# Side-chain recognition between a minibinder and RuvA

The target is the Holliday junction branch migration subunit RuvA from Desulfosudis oleivorans: MIGYLEGTLLKKKEDRILLLAGPVGYEVLLPAVVMASLQGKREGDPLFFHIYHYQTERQPKPVLIGFNTEEEKDFFHLLITVEAIGPLKAVQCLTLPIGEVAEAIETGNSALLGQLKGVGGRTAQKMIATLKGKVGRFADAGHSSAPDVPVTGSLADQTVEVLVGQLGYKPNEARLMVAGALKRNPDVSTPEALFDEIFKHGQAQ

The starting design is an 82-residue minibinder: SARERVKRRLRRLLRLVQRPDPSYYEVERELTRIIREIEKMDSENKKRYMGLAGYMQLDSRYNRNPFREIERIARIVLRELN

Co-folded model of the target and the binder:
């Protein structure tokens, strides 16, 4: 059971991505609201997702569905309990942040729910009938699909990347500069302190 | 002066990240412009400022919740330049 993946973006498609995790490329299906959060991300950029692993006897090919937050995944798990809403339809219909959808359910706003992709008036009423009173905590989650922690890379790894990419040091040289700074001052925990240690009085070379 | 242009752009960066719903694109674009201005500075702290601006740019590209950290670092640099 795959519940979480992190890696690098190999390819974006209309409704999914190819995520490289180690030597393995995973095809991850993304709701439209999650796909929208990848605006500005490019191939090679690091990404992570909470994963809903969908596989049944009638659907033996595994499908991985990705979310930015555990709350989005939890809401999705409730959404698929609605009659006429399976996992693939739920992916299609999530075109708004879960806080807005949850609020519409709790207030009985069938008109807003009927605007979701693939959701008509009958399905909107089923969503309300099934989920009203059960999704209120998601209405407080806000109006953003912004990803949660964890983030990729340590301060040291990120500093090496900046030294190489922005300041033009060679990779081995950058690693030695960071390692030396941390050996001299192991308590460094912020970027400003680390760059301060690296460049103080020109001693770090 | 490059120092004054860097300060003006840092103030603009702070306004961008303090919005209720900051734009990753606008923030990254402003950071690129700040780096360009830091490159023109004649200061013994130039490499440190380049490093911090580079870190903020890396954070906006890879960290999915970068804006509070960018604000913190931008304020540090702006205070040092005053």
């Amino acid at each position: 059971m795959i519940g979480y993946l992190e890696g690098t973006l190999l390819k974006k498609k209309e409704d999914r991505i190819l995520l490289l995790a180690g030597p393995v490329g995973y095809e991850v299906l993304l709701p439209a609201v999650v796909m929208a959060s990848l605006q500005g991300k490019r191939e090679g950029d690091p990404l992570f997702f909470h994963i809903y692993h969908y596989q049944t006897e009638r659907q033996p090919k595994p499908v991985l569905i990705g979310f930015n937050t555990e709350e989005e995944k939890d809401f999705f798990h409730l959404l698929i309990t609605v009659e006429a809403i399976g996992p693939l339809k739920a992916v299609q219909c999530l075109t708004l942040p879960i806080g807005e959808v949850a609020e519409a359910i709790e207030t009985g706003n069938s008109a807003l729910l009927g605007q979701l992709k693939g959701v008509g008036g009958r399905t909107a009423q089923k969503m309300i009938a099934t989920l009203k009173g059960k999704v209120g905590r998601f209405a407080d989650a806000g109006h953003s699909s912004a990803p949660d922690v964890p983030v990729t890379g340590s301060l040291a790894d990120q500093t090496v990347e900046v030294l190489v990419g922005q300041l033009g040091y060679k990779p081995n040289e950058a690693r030695l500069m960071v390692a030396g700074a941390l050996k001299r001052n192991p308590d460094v925990s912020t970027p400003e302190a680390l760059f301060d240690e690296i460049f103080k009085h020109g001693q770090a070379q | 002066s490059a120092r004054e242009r860097v300060k003006r752009r840092l103030r603009r960066l702070l306004r961008l990240v303090q919005r209720p719903d900051p734009s990753y694109y606008e923030v990254e674009r402003e950071l690129t412009r700040i780096i360009r201005e830091i490159e023109k500075m004649d200061s013994e702290n130039k490499k440190r400022y380049m490093g911090l601006a580079g870190y903020m740019q890396l954070d906006s590209r890879y960290n999915r919740n970068p804006f509070r950290e960018i604000e913190r670092i931008a304020r540090i640099v702006l205070r040092e330049l005053n």

The site lies mainly on helices near the target's C-terminus. Target residues V162, L167, P191, F195 and F199 offer a nonpolar surface, accompanied by polar Q158 and acidic E161, E192 and D196. The binder meets them with its third and fourth helices.

All structures and binding effects described here are model predictions, and none is an experimental finding. Each variant is made from, and compared with, the template, meaning the best design so far. Swaps are always in the binder.

## 1. M50L and Y62R

In helix 3, M50 rests on target L167, while Y62 only grazes target K41. Computed binding goes up, and this variant becomes the template.

The binder shifts, with L50 still on L167 and R62 forming a salt bridge to target E161. The charge pair may help, as may a less flexible hydrophobic side chain at position 50, but their effects cannot be separated.

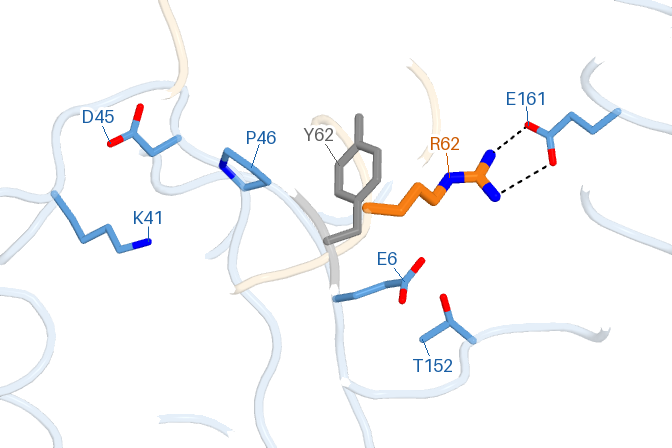
Y62R near target K41 and E161, with the old side chain gray, the new one orange and target residues blue. Dashes in these pictures mark polar contacts in a single prediction; some don't hold up in repeat predictions, and the text doesn't count them.

## 2. R61I and N65W

Neither R61 in helix 3 nor N65 in the following loop has a steady partner on the target. Computed binding falls sharply.

The variant has no reliable placement on RuvA. Lost contacts do not explain this, though two hydrophobic groups may be poorly tolerated at formerly polar positions.

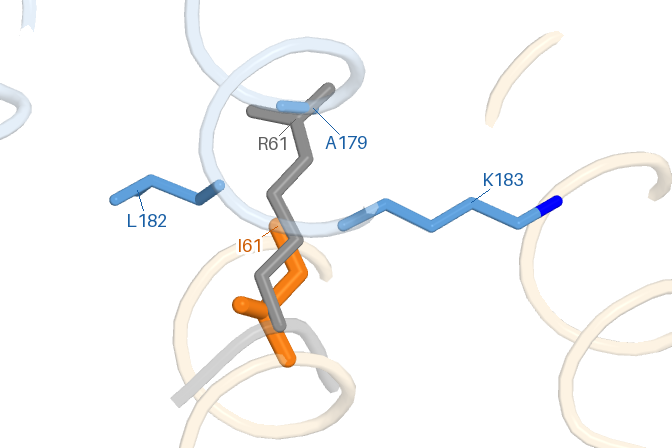
R61I near target A179, L182 and K183, with the old binder laid onto the new pose.

## 3. L58T and R64F

L58 in helix 3 lies against target Q158, E161 and V162. Loop residue R64 touches target F48 and P147 and hydrogen-bonds to the backbone of that phenylalanine. With both swapped, computed binding goes down.

In a shifted pose, T58 retains only Q158, and F64 moves to target Y4 and H50. Threonine is shorter than leucine and less suited to a helix, which may contribute, as may the loss of the arginine's hydrogen bond.

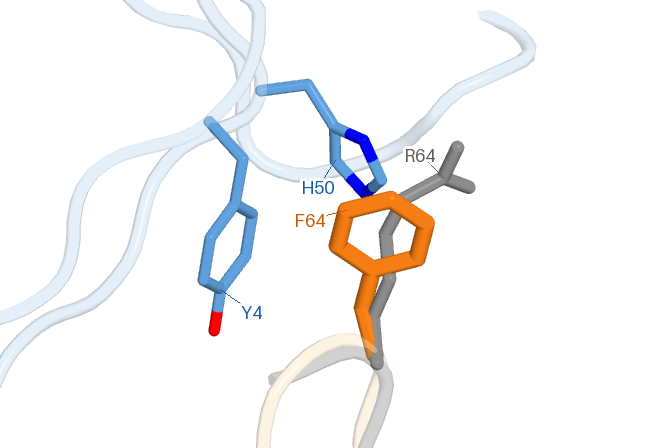
R64F with target Y4 and H50, the old binder overlaid on the new pose.

## 4. E44Y, Q57Y and S60V

Of these three, only Q57 in helix 3 holds the target steadily, through a hydrogen bond to Q166. The result is a large drop in computed binding.

No dependable arrangement of the complex emerges. A bulky ring may fit poorly where glutamine meets Q166, although either other swap could be responsible.

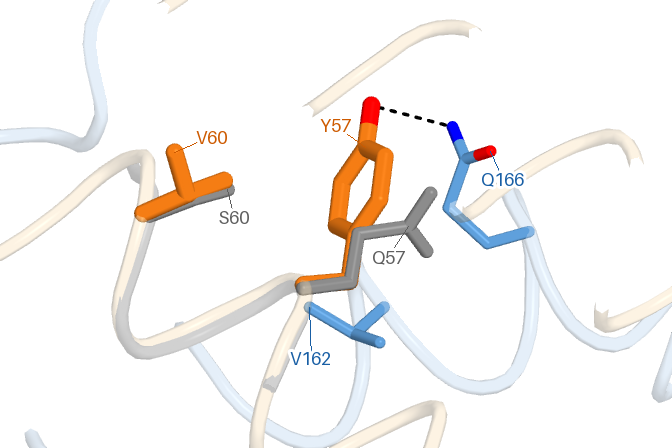
Q57Y and S60V with target V162 and Q166, the old binder overlaid on the new pose.

## 5. Y55F and L58M

Y55 in helix 3 nestles among target L155, Q158, P191 and F195 and hydrogen-bonds to Q158. L58 covers target Q158, E161 and V162. Computed binding is essentially unchanged, so the template stays.

F55 gives up the hydrogen bond but keeps the ring's neighbors and adds V162, while M58 loses E161. The ring appears to matter more than its hydroxyl.

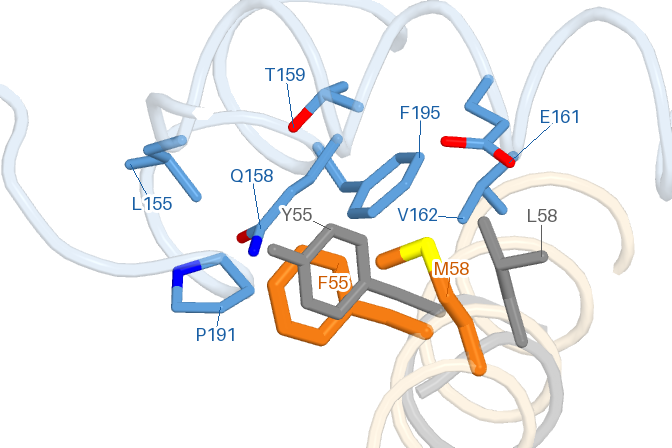
Y55F and L58M among target L155, Q158, E161, V162, P191 and F195.

## 6. R48Y, L58M and N65R

R48 in helix 3 leans on target F195 and forms a salt bridge with target D196. L58 touches target Q158, E161 and V162, and N65 has no steady partner. Computed binding holds about level, and the swaps are not kept.

Y48 lies across target E192, F195 and D196, M58 keeps leucine's partners, and R65 brushes target H143. The pose shifts, and binder R62 loses its salt bridge. New aromatic packing may offset the lost charge pairs.

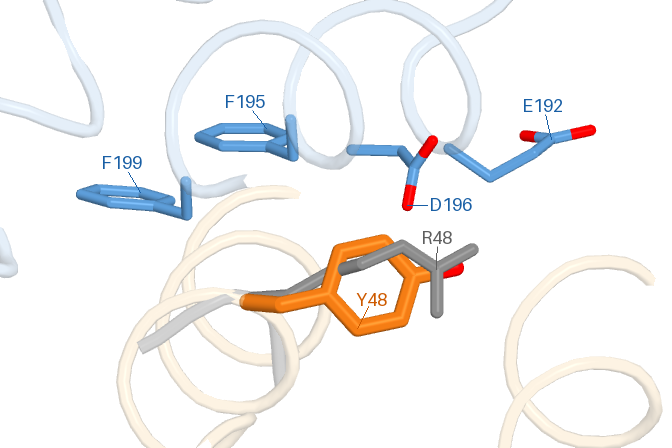
R48Y with target E192, F195, D196 and F199, the old binder overlaid on the new pose.

## 7. L58M and N65R

The same leucine, on target Q158, E161 and V162, and the same unengaged asparagine are swapped, now with R48 in place. Down goes computed binding.

The binder shifts, M58 trades target E161 for V149, and R65 pairs with target E70, while binder R62 again loses its salt bridge. Variant 6 differs only by R48Y, so tyrosine is preferred in this background, perhaps for its broad packing surface.

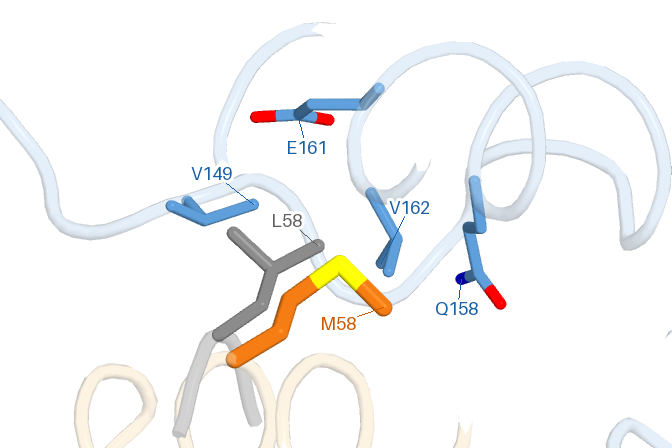
L58M with target V149, Q158, E161 and V162, the old binder overlaid on the new pose.

## 8. E44L and L52Y

Loop residue E44 makes no lasting target contact, whereas L52 in helix 3 sits on target P191, E192 and F195. Computed binding hardly moves, leaving the template as it is.

In a shifted pose, Y52 leaves P191 and gains a hydrogen bond to target D196, and L44 skims target A204. The gains and losses seem to balance.

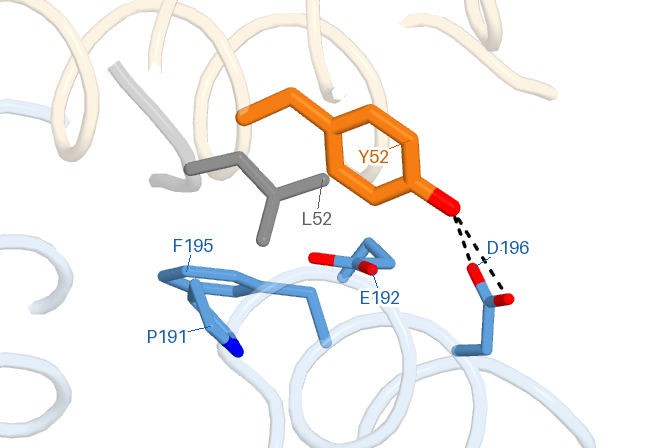
L52Y with target P191, E192, F195 and D196.

## 9. E44N and K47S

K47 in helix 3 lies along target L167 and F199 and hydrogen-bonds to target Y169, while E44 is unengaged. There is no appreciable change in computed binding, and neither swap is retained.

S47 keeps only F199, and N44 just reaches target Q203. The lysine's hydrogen bond looks dispensable, although new contacts elsewhere may compensate.

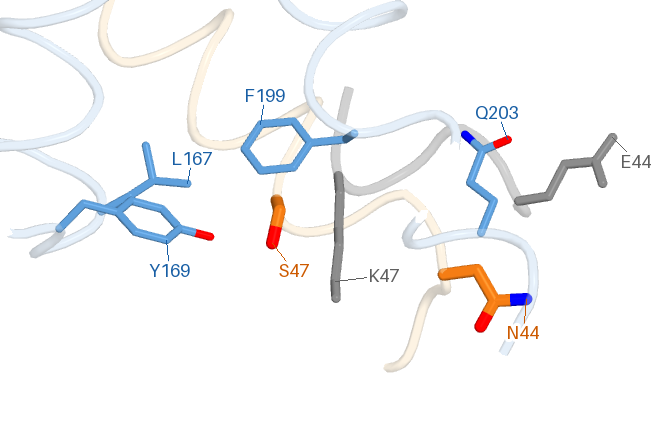
K47S and E44N with target L167, Y169, F199 and Q203.

## 10. R48Y, G51A and I73L

R48 contacts target F195 and D196. G51 in helix 3 scarcely reaches target V162, L167 and F195, and I73 in helix 4 only skims target P191 and E192. Computed binding rises, and all three swaps enter the template.

The binder resettles with Y48 on target F195, D196 and K200, A51 on target F195 and F199, and L73 against P191 and E192. Alanine plausibly fills a small gap while steadying the helix. Variants 6 and 7 support a role for Y48, but the individual shares here are unknown.

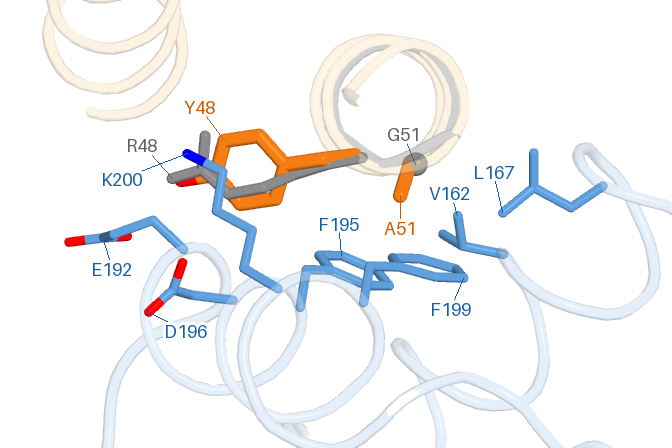
R48Y and G51A with target F195, D196, F199 and K200, the old binder overlaid on the new pose.

## 11. I76T and E80G

In helix 4, I76 rests against target E192, and E80 forms a salt bridge with target K200. Computed binding drops steeply.

The binder can no longer be placed with confidence. Glycine removes the charge and tends to loosen helices, while threonine offers less nonpolar surface, so both may undermine this flank of the interface.

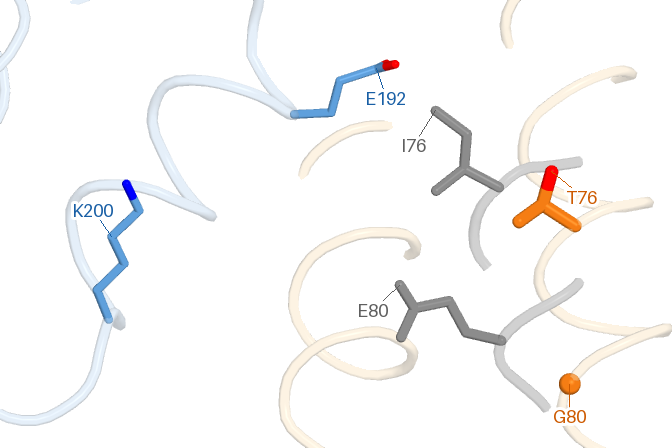
I76T and E80G with target E192 and K200.

## 12. Y55F and R64Y

Y55 touches target Q158, V162, P191 and F195 and hydrogen-bonds to Q158. In this template R64 has no steady target contact. The pair lowers computed binding.

F55 loses the hydrogen bond, keeps the packing and adds target L155, while Y64 finds no partner. Since Y55F is tolerated in variant 5, suspicion falls on R64Y, though its contacts offer no explanation.

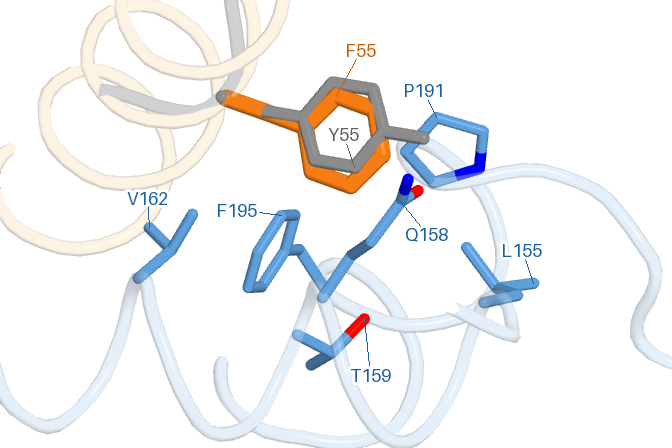
Y55F with target L155, Q158, V162, P191 and F195, the old binder overlaid on the new pose.

## 13. G54Y and S60N

G54 in helix 3 lies just within reach of target V162 and Q166, and S60 is unengaged. Computed binding stays about the same, and the template stands.

Y54 settles on target Q166 and L167, while N60 stays free. As the pose shifts, binder I35, L50 and L52 lose target Q166, L167 and F195, respectively. The large ring apparently displaces about as much useful packing as it supplies.

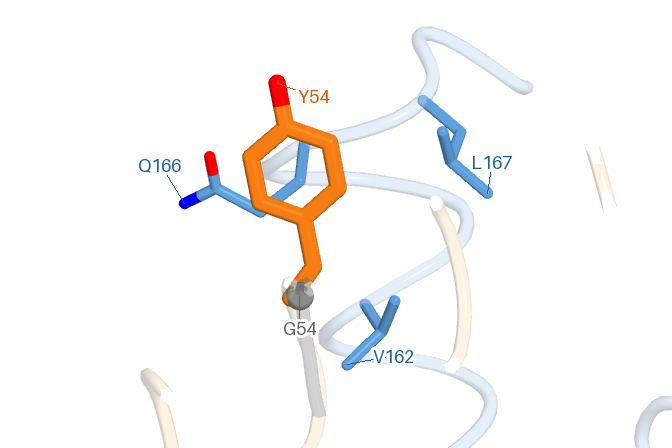
G54Y with target V162, Q166 and L167, the old binder overlaid on the new pose.

## 14. R64Y and R72V

R64 lacks a steady target partner, but R72 in helix 4 forms a salt bridge with target E192. A large fall in computed binding follows.

The modelled complex is too uncertain to assign contacts. The fall exceeds that of variant 12, which also carries R64Y, suggesting that a short, uncharged valine is a poor replacement for the arginine facing E192.

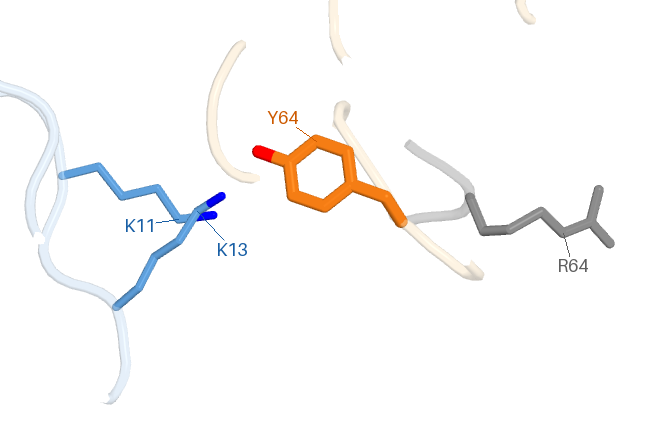
R64Y near target K11 and K13, the old binder overlaid on the new pose.

## 15. D59Q and R62Y

In helix 3, D59 has no lasting target contact, and R62 pairs with target E161. Computed binding goes up, making this variant the template.

The pose shifts, Q59 hydrogen-bonds to target Q158, and Y62 lies on target V151. Glutamine's longer reach and lack of negative charge may suit this acidic site. Position 62 regains its starting residue, so the salt bridge from variant 1 is not required here.

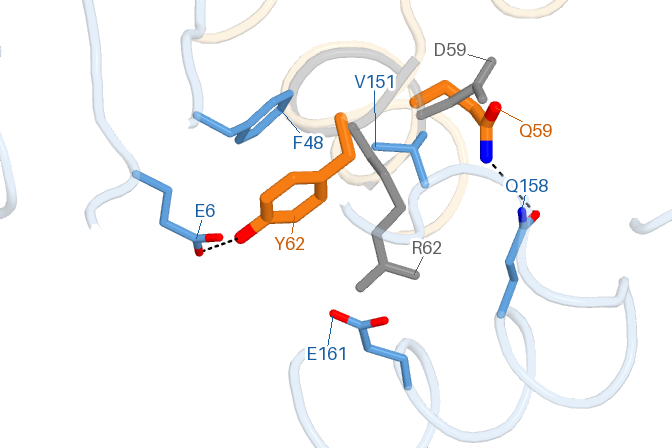
R62Y and D59Q with target V151, Q158 and E161, the old binder overlaid on the new pose.

## 16. Y48H, L50Q and A51F

Y48 covers target F195 and D196 and hydrogen-bonds to the backbone of target E192. L50 meets target L167, and A51 meets target F195 and F199. Computed binding dips slightly.

H48 retains only F195, Q50 stays on L167, and F51 spreads across target T159, V162, L163, L167, P191 and F195. The binder shifts, and its L52 and Y55 lose some packing. The new ring may crowd its neighbors, or it may partly offset the two more polar swaps.

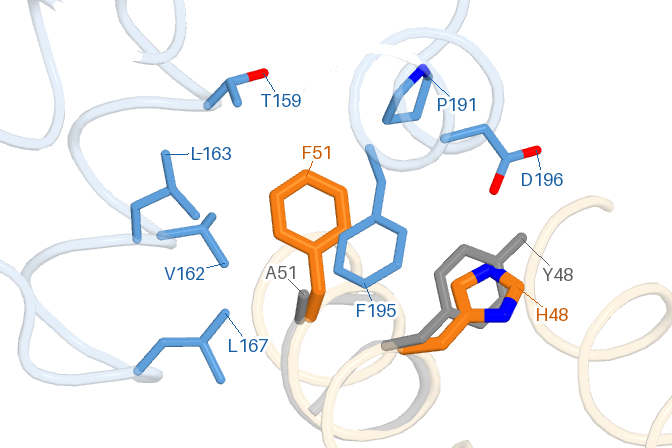
A51F and Y48H with target V162, L167, F195 and D196, the old binder overlaid on the new pose.

## 17. D21E, Y24F and Y55F

Loop residue D21 is unengaged, and Y24 in helix 2 touches target D45. Y55 sits among target L155, V162, P191 and F195 and bonds to target Q158. Computed binding is little changed, and the swaps are set aside.

In a shifted pose, neither E21 nor F24 holds the target, while F55 preserves the packing without the hydrogen bond. Once again the hydroxyl seems optional.

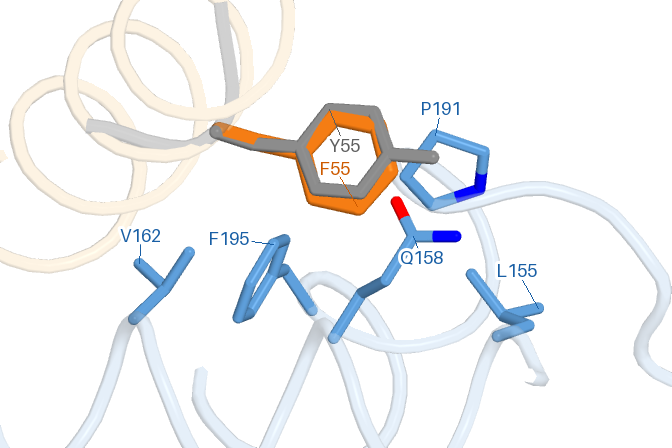
Y55F with target L155, Q158, V162, P191 and F195, the old binder overlaid on the new pose.

## 18. Y25K and Y55I

Y25 in helix 2 grazes target D45, while Y55 spans target L155, Q158, V162, P191 and F195. These swaps bring computed binding down.

K25 has no steady partner, and I55 loses L155 and the hydrogen bond to Q158. Binder L52, Q59 and L73 also lose contacts. A smaller, branched side chain probably cannot stand in for the ring, although Y25K may contribute.

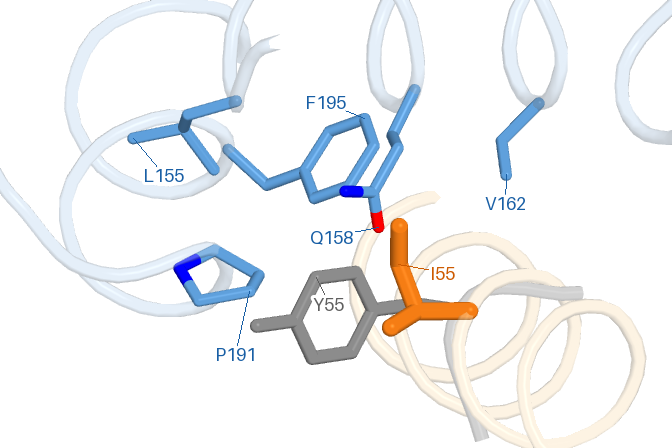
Y55I among target L155, Q158, V162, P191 and F195.

## 19. Y24D and K47T

Y24 rests on target D45, and K47 touches target F199 and hydrogen-bonds to target Y169. Computed binding remains about level, so the template is retained.

D24 forms a salt bridge with target K41, and T47 lies against target L167 and F199. As in variant 9, the bond to Y169 appears replaceable.

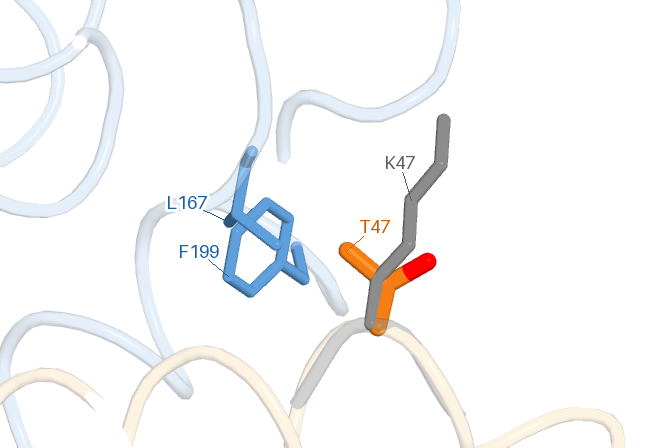
K47T with target L167 and F199, the old binder overlaid on the new pose.

## What the predictions favor

The best design of the series is variant 15: SARERVKRRLRRLLRLVQRPDPSYYEVERELTRIIREIEKMDSENKKYYLALAGYMQLQSRYNRNPFREIERLARIVLRELN

It differs from the start by R48Y, M50L, G51A, D59Q and I73L. Its computed binding is far higher, and its interface is predicted with confidence.

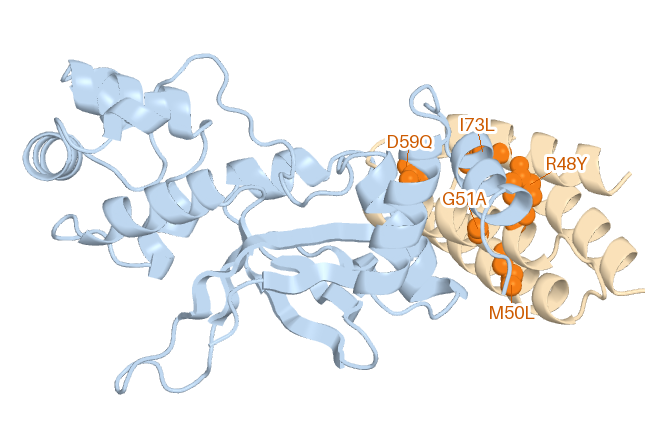
The final complex, with the target pale blue, the binder pale orange and side chains that differ from the start as orange spheres.

The predictions favor a largely nonpolar face on binder helix 3. It carries an aromatic ring at 55 between target L155, V162, P191 and F195, tyrosine at 48 over target F195 and D196, alanine at 51 against the target's two phenylalanines, and leucines at 50, 52 and 58. Glutamine at 59 supplies a polar partner for target Q158. On helix 4, they favor aliphatic side chains at 73 and 76, arginine at 72 facing target E192, and retention of glutamate at 80. Most of these preferences are inferred from combined swaps.

Binder positions 24 and 47 accept varied side chains, and both arginine and tyrosine at 62 appear in improved variants. The predictions argue against shortening 55 or 58 to a beta-branched residue and against stripping helix 4 of its charges and packing. Variants with an aromatic residue at 57 or 64, or hydrophobic residues at both 61 and 65, also lose computed binding, so even a position with no steady target contact should be changed with care.